The target is the damage-inducible protein DinB from Cytophagales, or possibly one domain of it.

Target sequence: MEKLFEFNFELNNTFCDFTVRNSCYDNKIRLLLSHIINAQEIWISRIQNEKASLEIWEELSPGSLKEYNEIHLKKFIDIISSRDHDEIISYNSLSGKSYTTSVRDILTHVAFHGIHHRAQVAQLLSEKSIKPPPSDYIYYIRESKTN

Starting minibinder sequence: GLSPEEQIDAAVAAWKNGQKELALDMLRDMKDNGLLTDKIINRFFHRLDEDDHEFVDKFMEISR

All structures and changes in binding described here are computational predictions, unconfirmed by measurement.

The first candidate carries Leu48→Val, and computed binding goes down. This binder loop residue only grazes the target's Ile56 and Trp57, and the valine variant cannot be placed reliably on the target. Valine is shorter and branches closer to the backbone, which may suit the loop poorly. The starting design remains the incumbent.

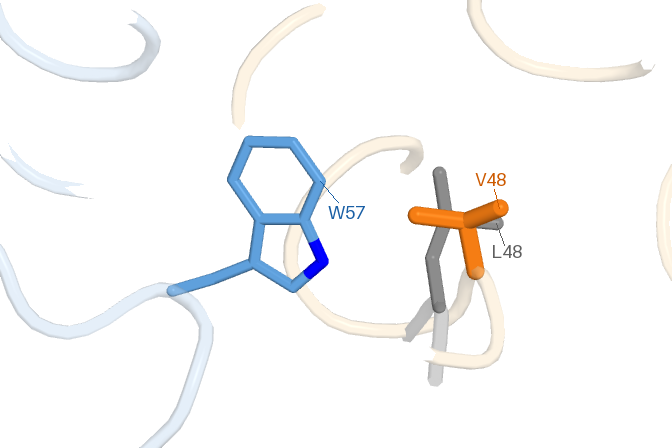
Leu48→Val beside target Trp57, with the old side chain in gray, the new one in orange and the target in blue. In every panel, a dashed line is a polar contact in that particular model; the description keeps to bonds found in a majority of the models.

Glu50→Leu, in the same loop, is predicted to diminish binding. The glutamate forms a salt bridge with the target's Arg46, rests against its Leu94 and hydrogen-bonds to that residue's backbone. A leucine side chain can make neither polar interaction, a likely reason for the loss, though the variant's binding mode is uncertain.

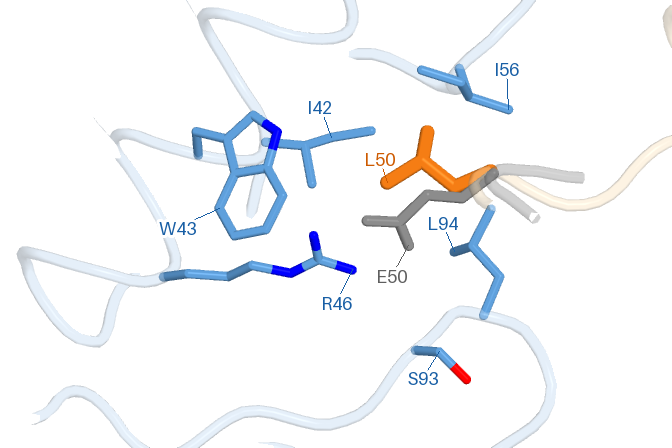
Glu50→Leu among target Trp43, Arg46, Ile56, Ser93 and Leu94.

Arg64→Glu, at the binder's C-terminus, is expected to hurt. Arginine lies against the target's Glu127 and forms a salt bridge with it. Glutamate finds a hydrogen bond to target Gln123, and binder His53 now touches target His113, but the mutation puts like charges side by side. Repulsion from Glu127 probably outweighs the gains.

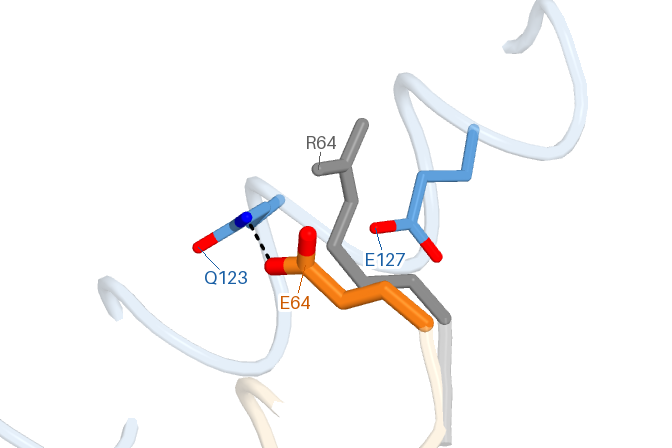
Arg64→Glu with target Gln123 and Glu127.

With Asp49→Arg, computed binding falls sharply. The loop aspartate has only slight contact with the target's Trp57 and Ser95, and no dependable arrangement emerges for the variant. The contacts do not explain so large a loss, although a longer side chain of opposite charge could disturb the loop.

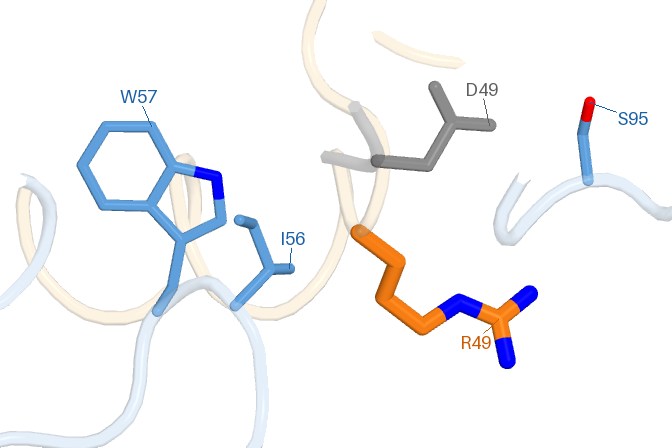
Asp49→Arg, laid onto the earlier design's pose, near target Ile56, Trp57 and Ser95.

His53→Glu, in the binder's fourth helix, is predicted to boost binding greatly. The histidine has no steady partner on the target, whereas glutamate hydrogen-bonds to the target's His35, His113 and His117. A carboxylate can accept hydrogen bonds from several directions, which likely makes it a good match for clustered histidines. This candidate becomes the incumbent.

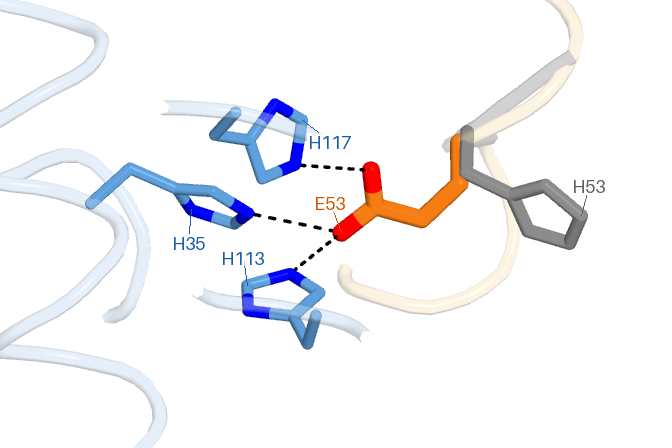
His53→Glu with target His35, His113 and His117.

Asn42→Thr, in the third helix, ranks higher than the incumbent. Asparagine brushes the target's Arg30, Leu31 and Glu59, and threonine stays in light contact with the last two. Elsewhere, binder Met60 gains a contact with target Gln120. The helices may sit a little differently, but the local contacts offer no clear explanation. Thr42 joins Glu53 in the new incumbent.

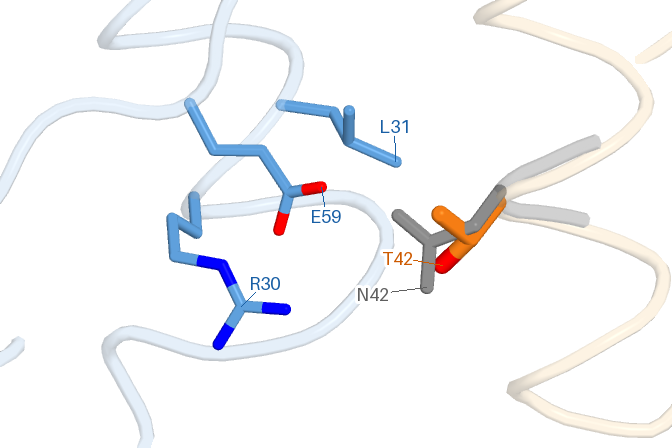
Asn42→Thr near target Arg30, Leu31 and Glu59.

Glu50→Asp leaves computed binding essentially unchanged. Like glutamate, aspartate pairs with the target's Arg46, touches Ser93 and Leu94, and hydrogen-bonds to the Leu94 backbone. It also reaches target Ile56, while binder Asp51 adds a hydrogen bond to target Ser93. The acidic group seems to matter more than the length of the side chain. The incumbent keeps Glu50.

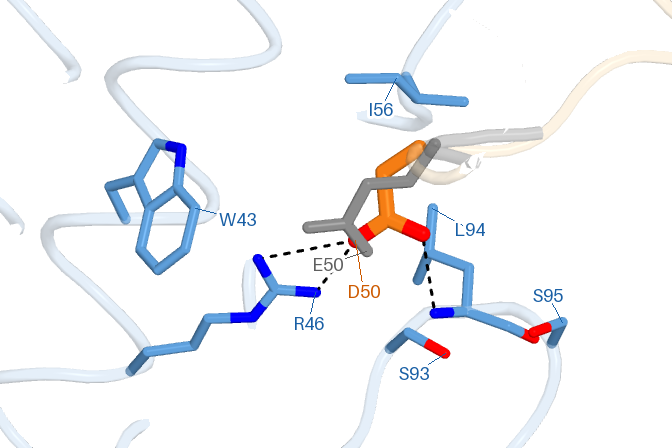
Glu50→Asp among target Trp43, Arg46, Ile56, Ser93, Leu94 and Ser95.

Phe45→Ala is predicted to destabilize the complex severely. From the third helix, the phenyl ring lies against the target's Leu31 and Trp57, while alanine reaches only Leu31. Hydrogen bonds from binder Asp38 to target Asn27 and from binder His46 to target Glu59 also disappear. Binder Glu53 and Phe59 gain packing against target His35 and Lys28, respectively, but this apparently cannot replace the ring.

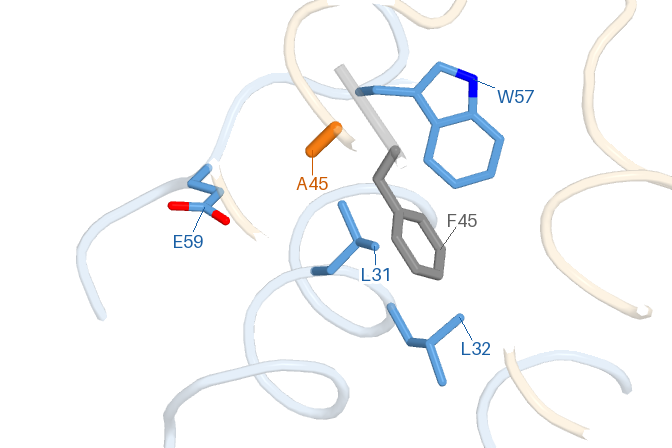
Phe45→Ala with target Leu31, Leu32, Trp57 and Glu59.

Ile41→Leu, a turn earlier in that helix, ranks lower. Isoleucine sits against the target's Asn27 and Lys28. Leucine shifts the contact to Lys28 and Leu31, and binder His46 loses its hydrogen bond to target Glu59. Since the two side chains are isomers, the difference probably lies in shape.

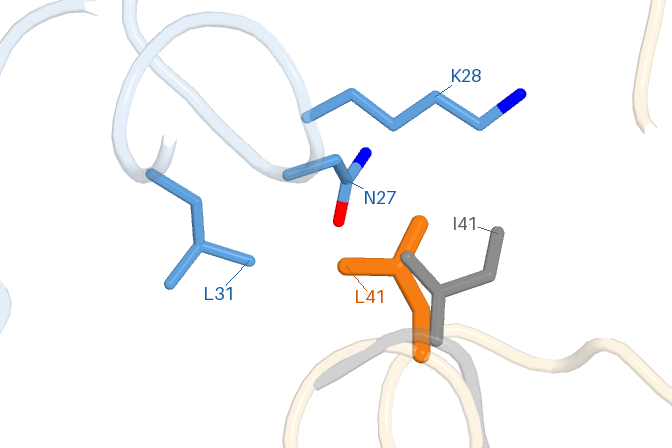
Ile41→Leu beside target Asn27, Lys28 and Leu31.

Phe59→Trp, in the fourth helix, is expected to hurt considerably. Phenylalanine only skims the target's Lys28, whereas tryptophan presses against it, as binder Ser63 now does too. Binder Met60, however, loses its contacts with target Lys28 and Leu32 and picks up Gln123. The larger ring appears to gain its contact by displacing a well-seated neighbor.

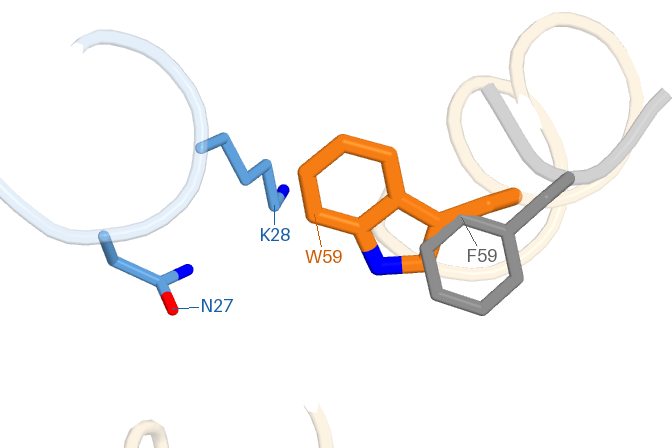
Phe59→Trp near target Asn27 and Lys28.

Computed binding drops steeply with Glu53→Phe. The ring lies against the target's His113, His116 and His117 but cannot reproduce the glutamate's hydrogen bonds. Binder Asp51 gives up target Ser95 to bond with His35 and His113, and binder Met60 loses target Gln120. Filling the histidine site seems a poor substitute for matching its polarity, even with another carboxylate moving in.

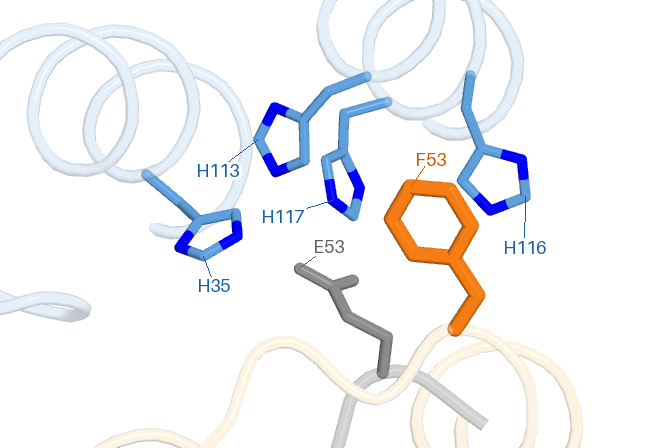
Glu53→Phe with target His35, His113, His116 and His117.

Phe45→Met is predicted to diminish binding greatly. Methionine touches the target's Leu31 and Trp57, just as phenylalanine does, yet binder Met60 loses contact with target Gln120 and Leu124. A flexible chain may be less able than a flat, rigid ring to hold the binder in position.

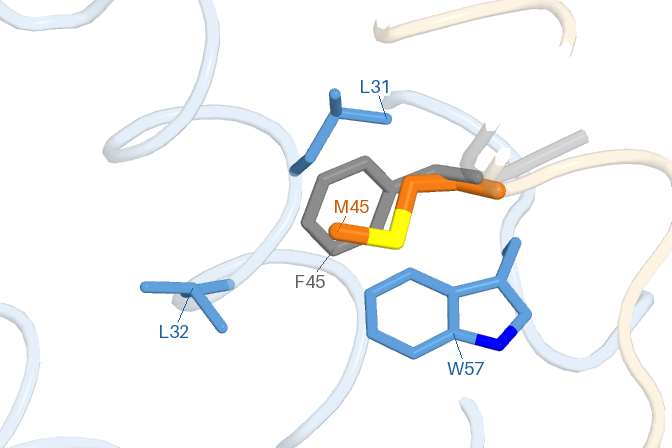
Phe45→Met with target Leu31, Leu32 and Trp57.

The candidate with Glu50→Arg ranks far lower. It puts a positive charge where the incumbent has a salt bridge to the target's Arg46, and its placement on the target is uncertain. Repulsion is a plausible cause, consistent with aspartate being tolerated here while leucine is not.

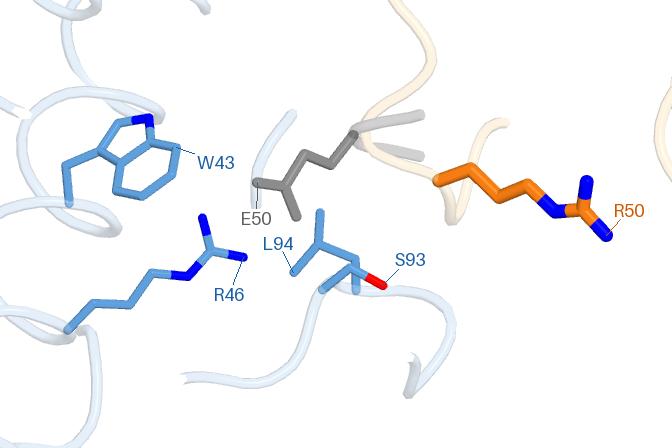
Glu50→Arg among target Trp43, Arg46, Ser93 and Leu94.

Leu48→Ile is predicted to destabilize the complex markedly. Where leucine makes only glancing contact, isoleucine settles against the target's Trp57 and hydrogen-bonds to it through the binder backbone. However, binder His46 loses its bond to target Glu59, and binder Glu50 its bond to the target's Leu94 backbone. Isoleucine and valine both branch at the β-carbon, suggesting that such branching distorts this loop.

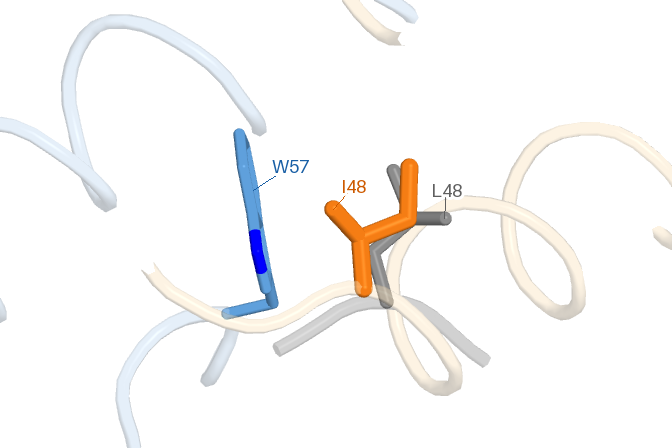
Leu48→Ile beside target Trp57.

For Glu53→Met, computed binding goes down. Methionine touches the target's His113 and His116, but the glutamate's hydrogen bonds are gone, as is the one from binder Asp51 to target Ser95. The penalty is smaller than with phenylalanine, perhaps because a flexible chain is easier to accommodate.

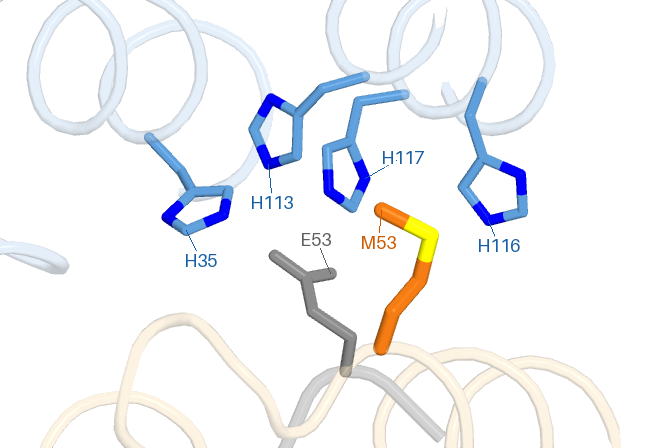
Glu53→Met with target His35, His113, His116 and His117.

Phe45→Leu is expected to hurt badly. Leucine retains contact with the target's Leu31 and Trp57, but binder Met60 again separates from target Gln120 and Leu124. With alanine and methionine also ranking far lower, hydrophobicity alone appears insufficient, and the size and shape of the aromatic ring probably matter.

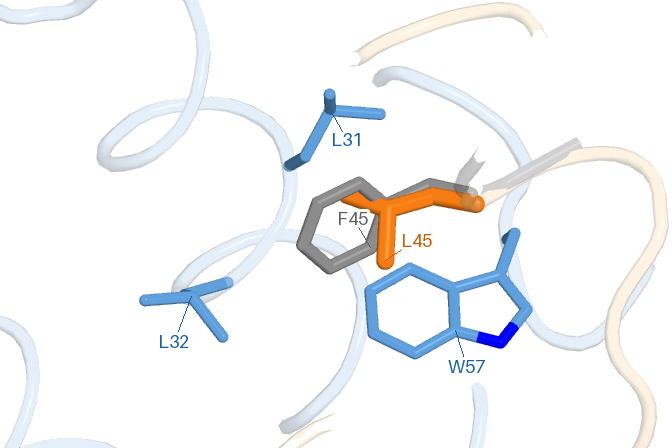
Phe45→Leu with target Leu31, Leu32 and Trp57.

The best design overall carries Asn42→Thr/His53→Glu. It ranks far higher than the starting design, and its interface is predicted with confidence.

Final sequence: GLSPEEQIDAAVAAWKNGQKELALDMLRDMKDNGLLTDKIITRFFHRLDEDDEEFVDKFMEISR

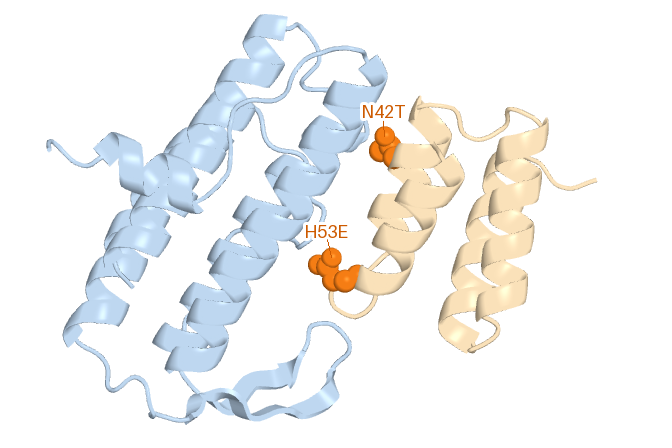
The whole final complex, with the target in pale blue, the binder in pale orange and the side chains that differ from the start as orange spheres.

For this target, the predictions favor a binder with well-placed carboxylates around a closely fitted hydrophobic patch. Glutamate at binder position 53 gives the largest computed gain, facing the target's His35, His113 and His117. Position 50 needs an acid, glutamate or aspartate, for target Arg46 and the Leu94 backbone, while position 64 prefers arginine to glutamate opposite target Glu127. Binder Phe45 supplies the ring that meets target Leu31 and Trp57, with Ile41 preferred to leucine and Thr42 to asparagine nearby.

Other modelled contacts are not tested by direct mutation. Binder Val56 rests against target Trp57, and binder Met60 against target Lys28, Leu32, Gln120 and Leu124. Hydrogen bonds run from binder to target between Asp38 and Asn27, His46 and Glu59, Asp51 and Ser95, Ser63 and Lys28, and from Asp57 to His116 and Gln120.

On the binder, the predictions argue against nonpolar residues at 50 or 53, charge reversal at 49, 50 or 64, smaller aliphatic side chains at 45, β-branching at 48 and tryptophan at 59. They also counsel judging a mutation across the whole interface, since a new local contact can come at the expense of established ones elsewhere.